# Designing a minibinder for a Streptomyces M48 metallopeptidase

A proline, its ring offering a small nonpolar surface at the start of a helix, is the landmark of this site. It belongs to an M48 family metallopeptidase from Streptomyces, of which the sequence below may be just one domain. All structures and outcomes here are computed, not measured in experiments.

Target sequence: MVSGASFGYLGRRHRLRVVAAEPGTRVRLHQGWLELPRPDSPRVGARLIADWYTARGVDWMTARMRLLAARAGVAPGGIVVRDLNERWGACDPDGTITVHWALMQLPPALVDLVLVHELTHLAVPAHGPAFRRRMRLALGDLEGLEHRFAQAEPDLWRGAV

Starting binder, 63 residues: RPPFRFFRHFFFDDDDDEYSKLLNEARRVFSSPSSSEEEQTAAFMKFLRFQLKKSSRRRRRRR

Here is the predicted structure of the unmutated complex.
Amino acid sequence: MVSGASFGYLGRRHRLRVVAAEPGTRVRLHQGWLELPRPDSPRVGARLIADWYTARGVDWMTARMRLLAARAGVAPGGIVVRDLNERWGACDPDGTITVHWALMQLPPALVDLVLVHELTHLAVPAHGPAFRRRMRLALGDLEGLEHRFAQAEPDLWRGAV
Amino acid sequence: RPPFRFFRHFFFDDDDDEYSKLLNEARRVFSSPSSSEEEQTAAFMKFLRFQLKKSSRRRRRRR
């Protein structure tokens, strides 16, 4: 029988544990575990975990985006954290930055890579040398971060589809 | 749920059959009064590992 696996949160691994579903029990990090209240089905369980990442992402990435936006001298219209299928982020025409909740599994430096990428679209719409120069100014070792992201990406959990 | 068509079963592949098996297995474990937290966790993670493996194959087969 396969024992519990681990889930990332800001680059740290936490084993998952299904626990009794008492009233008021929620997904949480507790005593080194990612606790999941026993769901009616594994799809519900997966959705509860995705919702937890979404809530954590709203809190953490909003604060982080404000810092990164100030450094880059741009003013995003806001942040939305949700499922984005195959994409990690988007910059809408009204300046709203949308990011995938699954990014919350990554170390902060790799989350920054995506946030800065989307923020940079507010100043330079198209990818190219100017876009990459702004990325390097904000992040430093852009190519190193991109390599780390590529190595981590295949192992990220994106929900039960 | 898929559309109601007379070819519905021909659209399912082995991955869909295994998905249904793992989903139903986890539901049985979750509903059992005698199942342990370890059994519940294992059934849940078996389902998720199948989903992760399926997702990785789709990403590799692109552009």

The binder begins with a long loop and meets the target through two helices. Each round makes a pair of mutations in the running best and is compared with it.

## Round 1

What happens when binder Gln40 changes to Leu and Arg49 to Met?

Predicted affinity decreases sharply, and the pair is dropped. In the second helix, Gln40 lay against target Val18 and Arg38, while Arg49 only grazed Val2, Gly4 and Ala5. Both mutations remove polar groups, but the variant has no reliable placement, so the cause is unclear.

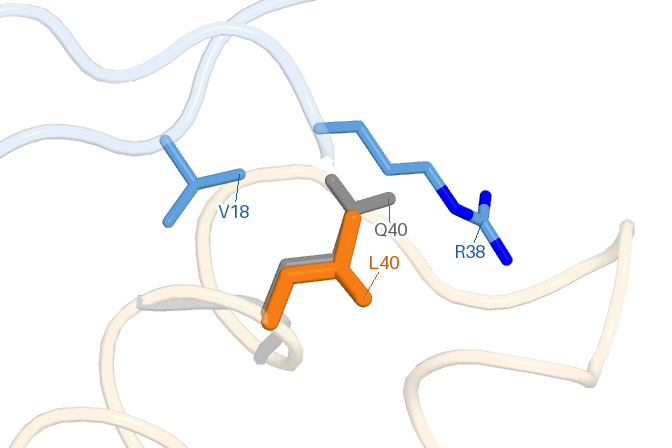
Gln40 to Leu near target Val18 and Arg38, with the old side chain gray, the new one orange and target residues blue. Each close-up shows one of several predicted models, with close polar atoms joined by dashes; a bond that most other predictions lack is treated as absent in the text.

## Round 2

How does the binder fare with Phe30 to Tyr and Gln51 to Trp?

By the model, it is far less likely to bind. Phe30, in the first helix, rested on target Arg38, Pro39, Ser41 and Pro42, the landmark proline. Gln51, in the second, touched target Ala160 and hydrogen-bonded to the Val161 backbone. Either larger side chain might crowd its site, though no dependable structure emerges to show it.

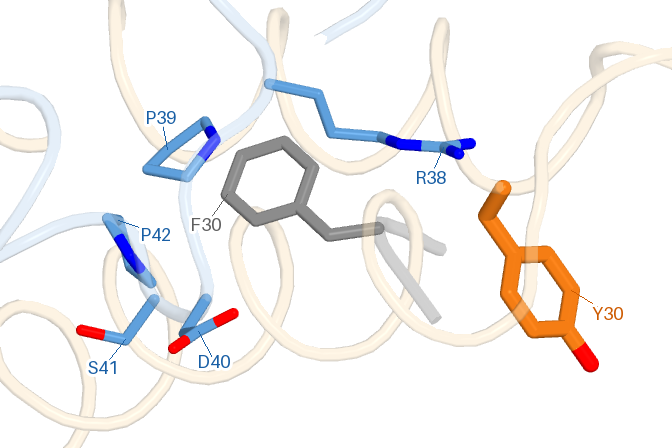
Phe30 to Tyr, overlaid on the earlier pose, beside target Arg38 through Pro42.

## Round 3

What follows from Glu37 to Phe and Arg59 to Tyr?

A large decrease in predicted affinity follows. Near opposite ends of the second helix, Glu37 formed a salt bridge with target Arg17, and Arg59 hydrogen-bonded to the target's Pro154 backbone, close to the like-charged Arg158. Two charges give way to rings, and the model cannot settle on a complex.

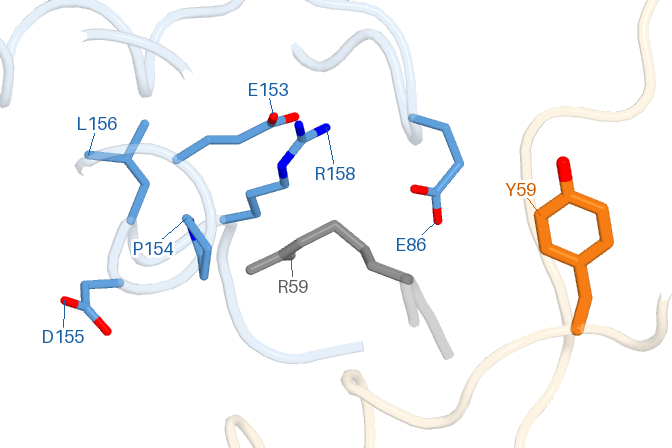
Arg59 to Tyr, overlaid on the earlier pose, near target Glu153, Pro154 and Arg158.

## Round 4

What is the effect of Arg49 to Tyr with Gln51 to Val?

The model finds binding much less likely, and the binder's position is uncertain. Arg49 had little contact to lose. Valine cannot make Gln51's side-chain hydrogen bond to target Val161 and is less suited to a helix, so position 51 is a plausible culprit.

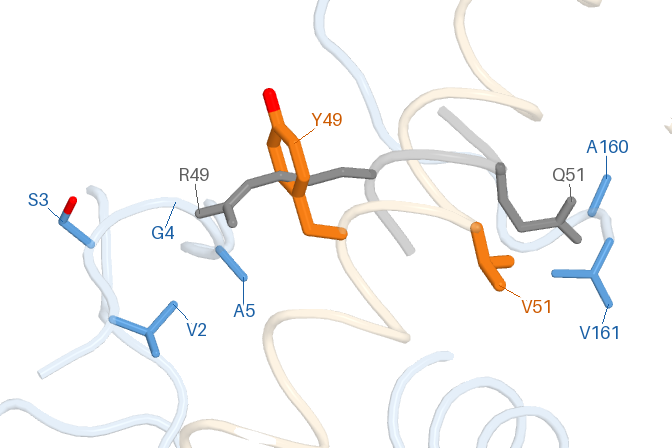
Arg49 to Tyr and Gln51 to Val, with target Gly4, Ala5, Ala160 and Val161.

## Round 5

And what of Arg49 to Asn with Gln51 to His?

Predicted affinity is about unchanged, so the starting design stays. Asn49 lies against target Gly4, while His51 and binder Phe47 both touch target Val161. The hydrogen bond from position 51 is gone, so that bond appears dispensable when these polar replacements supply other contacts.

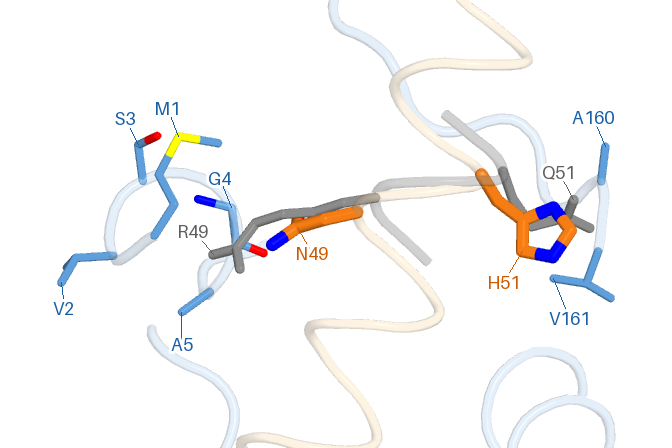
Arg49 to Asn and Gln51 to His, with target Gly4, Ala160 and Val161.

## Round 6

Where do Gln40 to Arg and Phe44 to Leu leave the binder?

They leave it far less likely to bind, by the model, with no clear pose. Phe44, in the second helix, filled a pocket lined by target Leu16, Leu36, Pro42, Gly45, Ala46 and Ile49. Leucine may underfill it, while Arg40 could bring a positive charge up against target Arg38.

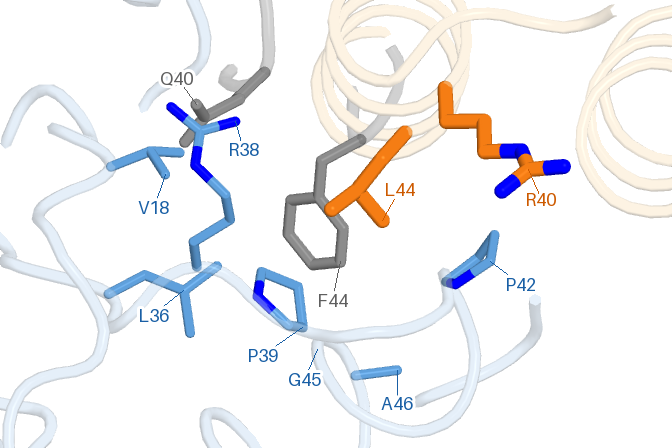
Phe44 to Leu and Gln40 to Arg, among target Val18, Leu36, Arg38 and Pro42.

## Round 7

How does the model respond to Leu23 to Ala and Glu37 to Gln?

Predicted affinity holds roughly level, and neither mutation is kept. Leu23, in the first helix, covered target Pro42 and Arg43, whereas alanine only brushes Pro42. Gln37 gives up the salt bridge to target Arg17. Binder Tyr19 and Thr41 now lean on Arg43 and Arg17 respectively, perhaps compensating.

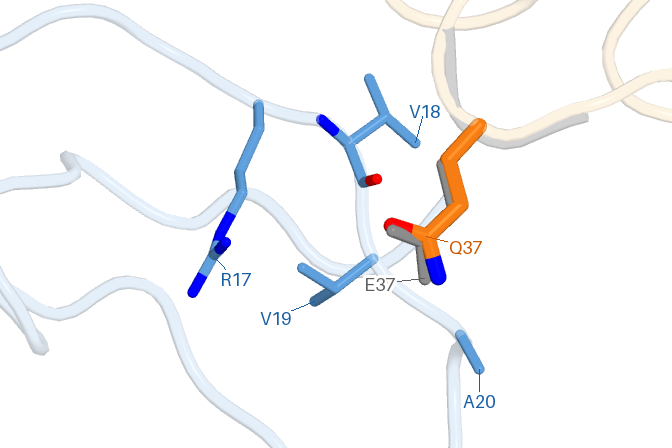
Glu37 to Gln beside target Arg17, Val18, Val19 and Ala20.

## Round 8

What comes of Arg49 to Gln and Gln51 to Ile?

Predicted affinity decreases steeply, leaving no trustworthy complex. Like valine, isoleucine puts a nonpolar, beta-branched side chain where Gln51 met target Ala160 and Val161. Only polar histidine has been tolerated there, which suggests a preference, although a second mutation has always come along.

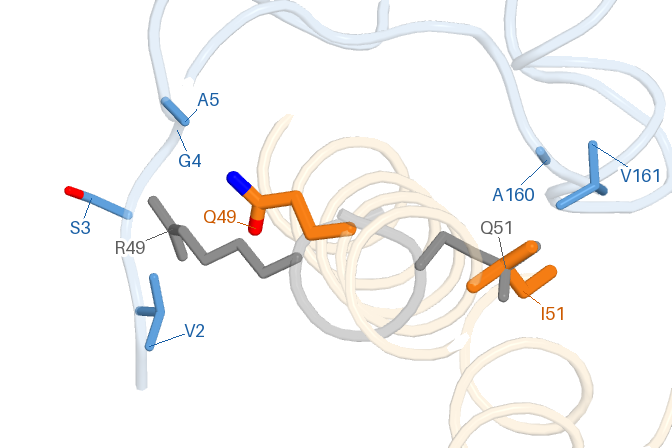
Arg49 to Gln and Gln51 to Ile, overlaid on the earlier pose, near target Gly4, Ala160 and Val161.

## Round 9

What happens with Pro2 to Asp and Leu23 to Glu?

Predicted affinity increases, and this becomes the running best. Glu23 keeps leucine's packing on target Pro42 and Arg43 and adds a salt bridge to Arg43, even as binder Glu37 loses its bridge to target Arg17. Position 2, in the loop, has no lasting contact before or after, so the new charge pair is the likelier explanation.

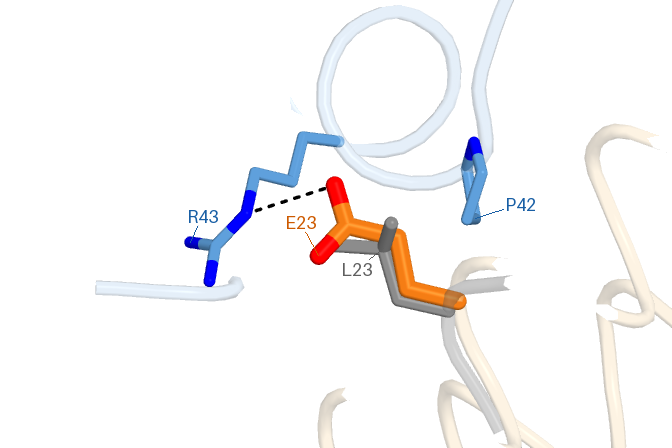
Leu23 to Glu beside target Pro42 and Arg43.

## Round 10

What do binder Phe6 to His and Phe7 to Ser do?

By the model, the design is about as likely to bind as before, and the mutations are set aside. Neither loop position holds on to the target, with the old side chains or the new.

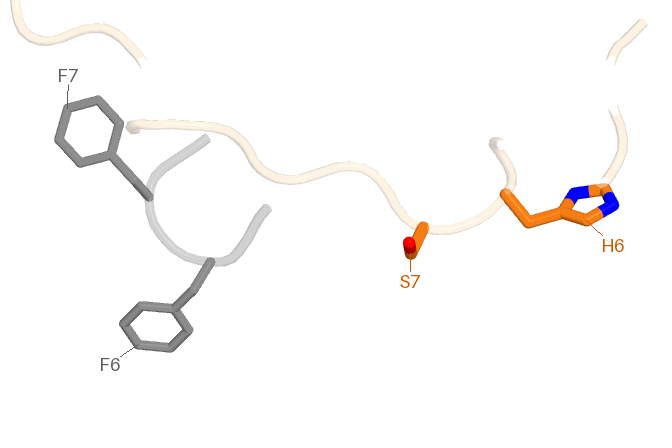
Phe6 to His and Phe7 to Ser, with the old binder overlaid on the new pose and no target residue close enough to draw.

## Round 11

How do Ala26 to Leu and Phe30 to Thr turn out?

Binding becomes much less likely in the model, which finds no convincing pose. Both first-helix residues sat against target Pro42. Leucine may be too big for alanine's space, and threonine lacks the flat ring that spread from target Arg38 to Pro42.

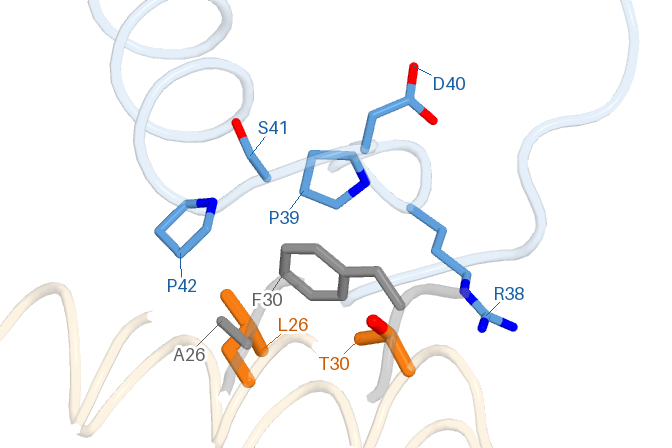
Phe30 to Thr and Ala26 to Leu along target Arg38 through Pro42.

## Round 12

What is the result of Glu23 to Asp and Phe44 to Tyr?

The result is a large decrease in predicted affinity, with the placement unresolved. Aspartate keeps the charge but has less reach toward target Arg43. Tyrosine brings a hydroxyl to the largely nonpolar pocket by target Leu16, Leu36 and Ile49. Either could be costly.

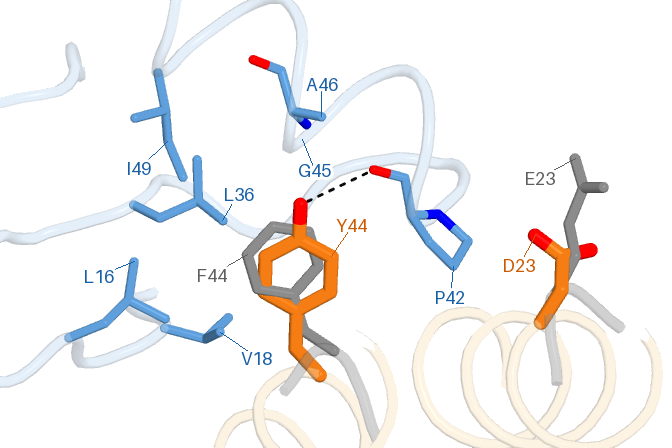
Phe44 to Tyr and Glu23 to Asp, with target Leu16, Leu36, Pro42 and Ile49.

## Round 13

How does the design do with Ser56 to Arg and Arg59 to Trp?

It is more likely to bind, by the model, and both mutations carry forward. Ser56 scarcely reached target Pro154, but Arg56 rests on it and forms a salt bridge with Asp155. Trp59 trades arginine's hydrogen bond to Pro154 for packing on target Glu153, and binder Leu52 now meets Asp155.

The positive charge may be better placed at 56, facing an acid, than at 59, where it began near target Arg158. A ring alone is no guarantee, since Tyr59 fared badly with a different partner mutation.

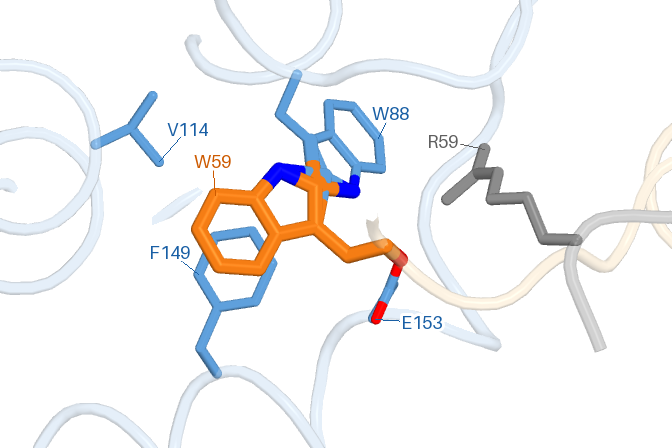
Arg59 to Trp, with the old binder overlaid on the new pose, near target Trp88, Val114, Phe149 and Glu153.

## Round 14

What changes with Phe11 to Ala and Lys54 to Val?

Predicted affinity increases, giving a new running best. Neither loop position 11 nor helix position 54 has a steady target contact before or after, so their own contacts do not explain it.

Elsewhere the loop engages: binder Asp2 touches target His127, and binder Phe4 makes a backbone-to-backbone hydrogen bond with target Trp88. This may outweigh binder Tyr19 letting go of target Arg43 and binder Arg5 approaching the like-charged target Arg87.

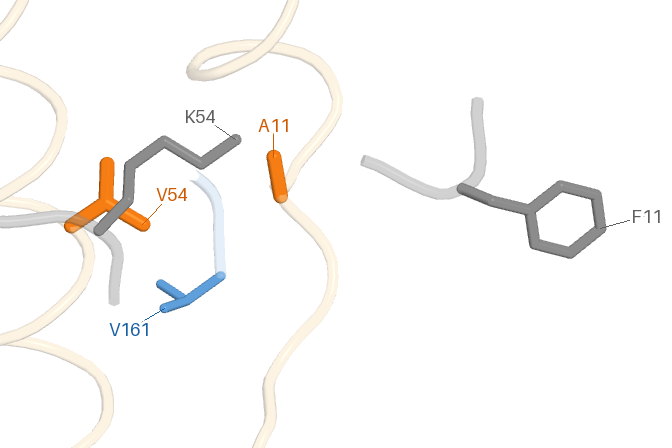
Lys54 to Val and Phe11 to Ala, with target Val161.

## Round 15

What do Glu37 to Asp and Arg56 to Gly bring?

They bring a steep decrease in predicted affinity. Position 37 only skims target Val18, Val19 and Ala20 either way. Gly56 loses the salt bridge to target Asp155, and nearby contacts go too: binder Ser55 with target Arg158, Trp59 with Pro154, and Arg62 with Glu153. Glycine probably both removes an anchor and loosens the helix end.

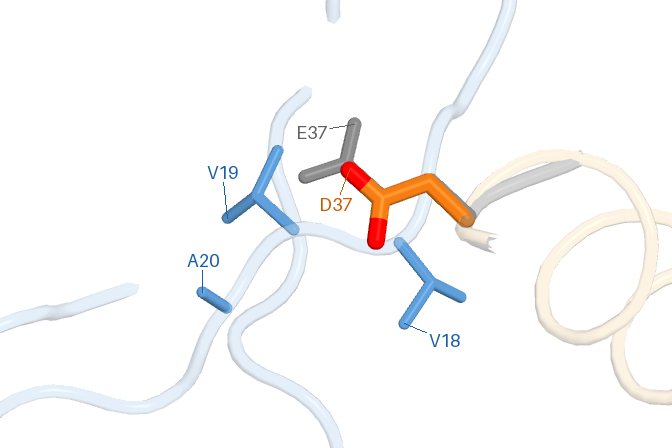
Glu37 to Asp beside target Val18, Val19 and Ala20.

## Round 16

What is the outcome of Phe30 to Leu and Phe44 to Tyr?

The model makes this variant far less likely to bind. Leu30 keeps the backbone hydrogen bond to target Arg38 but no longer packs against Arg38 or Ser41. Tyr44 hydrogen-bonds to the backbone of target Pro42 and Ala46, yet loses Leu16 and Ile49. The new polar bonds apparently cannot repay the packing lost at the two positions.

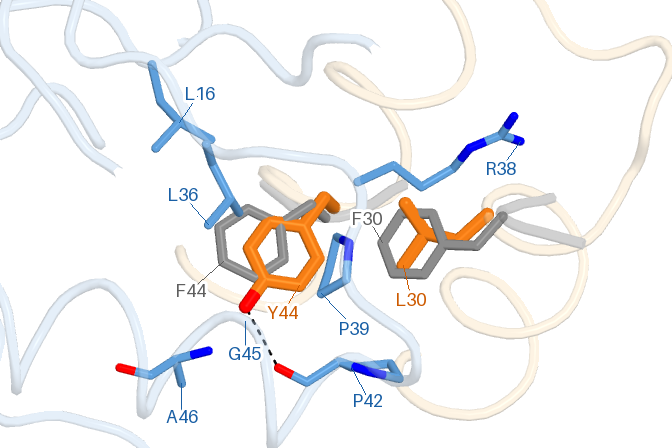
Phe44 to Tyr and Phe30 to Leu, among target Leu16, Leu36, Arg38 and Pro42.

## Round 17

How do Phe10 to Tyr and Leu52 to Ala compare with the running best?

Predicted affinity decreases, and they are discarded. Loop position 10 makes no steady contact in either form. Leu52 lay against target Asp155, which alanine does not reach, making it the likelier cause. Binder Gln51 also loses target Gly159, and binder Arg5 loses its salt bridge with target Glu86.

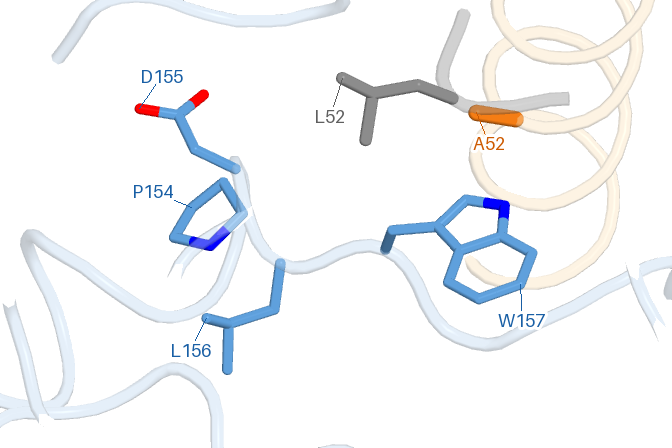
Leu52 to Ala near target Pro154, Asp155, Leu156 and Trp157.

## Round 18

What happens on changing Phe44 to Ser and Leu48 to Val?

By the model, binding is much less likely, and no reliable pose is found. Serine would leave the Phe44 pocket mostly empty. One helical turn along, valine may fall short of target Phe7 and Trp157, which Leu48 touched.

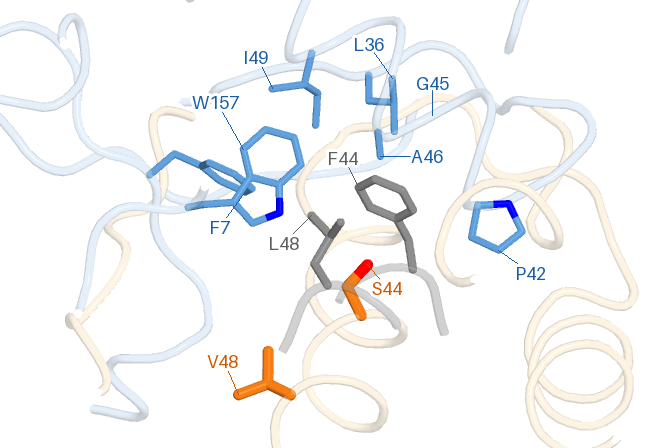
Phe44 to Ser and Leu48 to Val, overlaid on the earlier pose, with target Phe7, Leu36, Ile49 and Trp157.

## Round 19

What follows from Phe44 to Tyr with Phe47 to Met?

Predicted affinity decreases greatly, and the binder's placement is again uncertain. Methionine replaces a ring that lay on target Pro42 and Arg43. Tyr44 has now fared badly with three different partners, which implicates it, though it has never been tried alone.

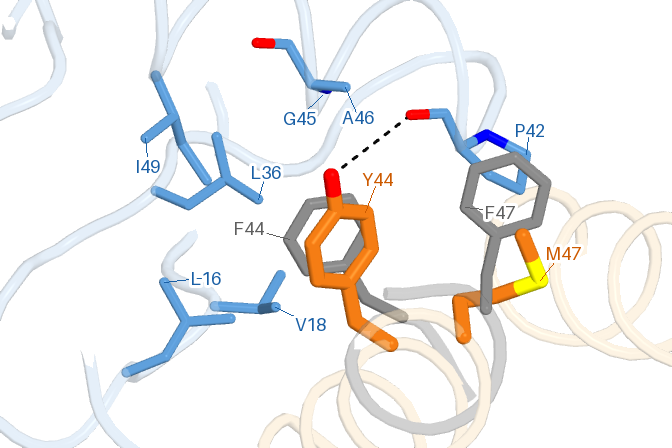
Phe44 to Tyr and Phe47 to Met, with target Leu16, Leu36, Pro42 and Ile49.

## The best design and what the target wants

The best design comes from round 14 and carries Pro2 to Asp, Phe11 to Ala, Leu23 to Glu, Lys54 to Val, Ser56 to Arg and Arg59 to Trp. By the model, it is far more likely to bind than the start, and its interface is confidently predicted.

Final binder: RDPFRFFRHFAFDDDDDEYSKLENEARRVFSSPSSSEEEQTAAFMKFLRFQLKVSRRRWRRRR

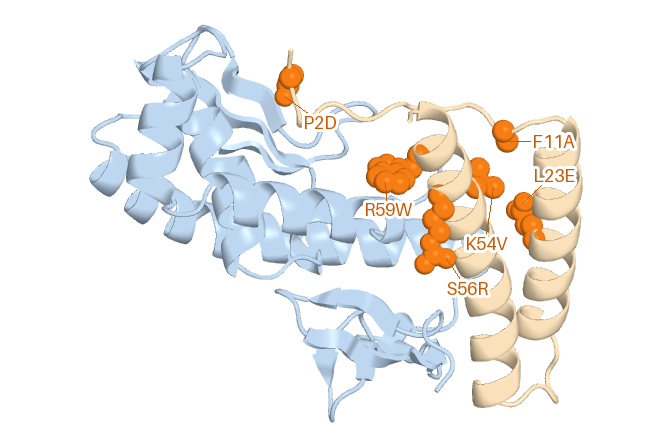
The whole final complex, with the target pale blue, the binder pale orange and side chains that differ from the start as orange spheres.

The predictions favor a nonpolar core around target Pro42: binder Phe44 in the pocket, Phe30 and Phe47 alongside, and a small Ala26. Binder Met45 and Leu48 extend that core to target Phe7, with Leu48 also reaching Trp157.

Around the core, they favor complementary charges, with binder Glu23 facing target Arg43 and binder Arg56 facing target Asp155. Binder Leu52 and Trp59 add packing along target Glu153 to Asp155, and position 51 seems to prefer a polar side chain.

In the final model the loop contributes too. Binder Phe4 lies among target Trp88, Leu113, Val114, His117 and Phe149, and binder Phe6 runs along target Asn85 to Trp88, so the indifference of position 6 in round 10 may no longer hold.

Because all mutations came in pairs, single-position lessons remain inferences. With that caution, the predictions argue against shrinking or hydroxylating Phe30 and Phe44, placing bulky or beta-branched nonpolar residues at 51, trimming Leu52, or putting glycine at 56.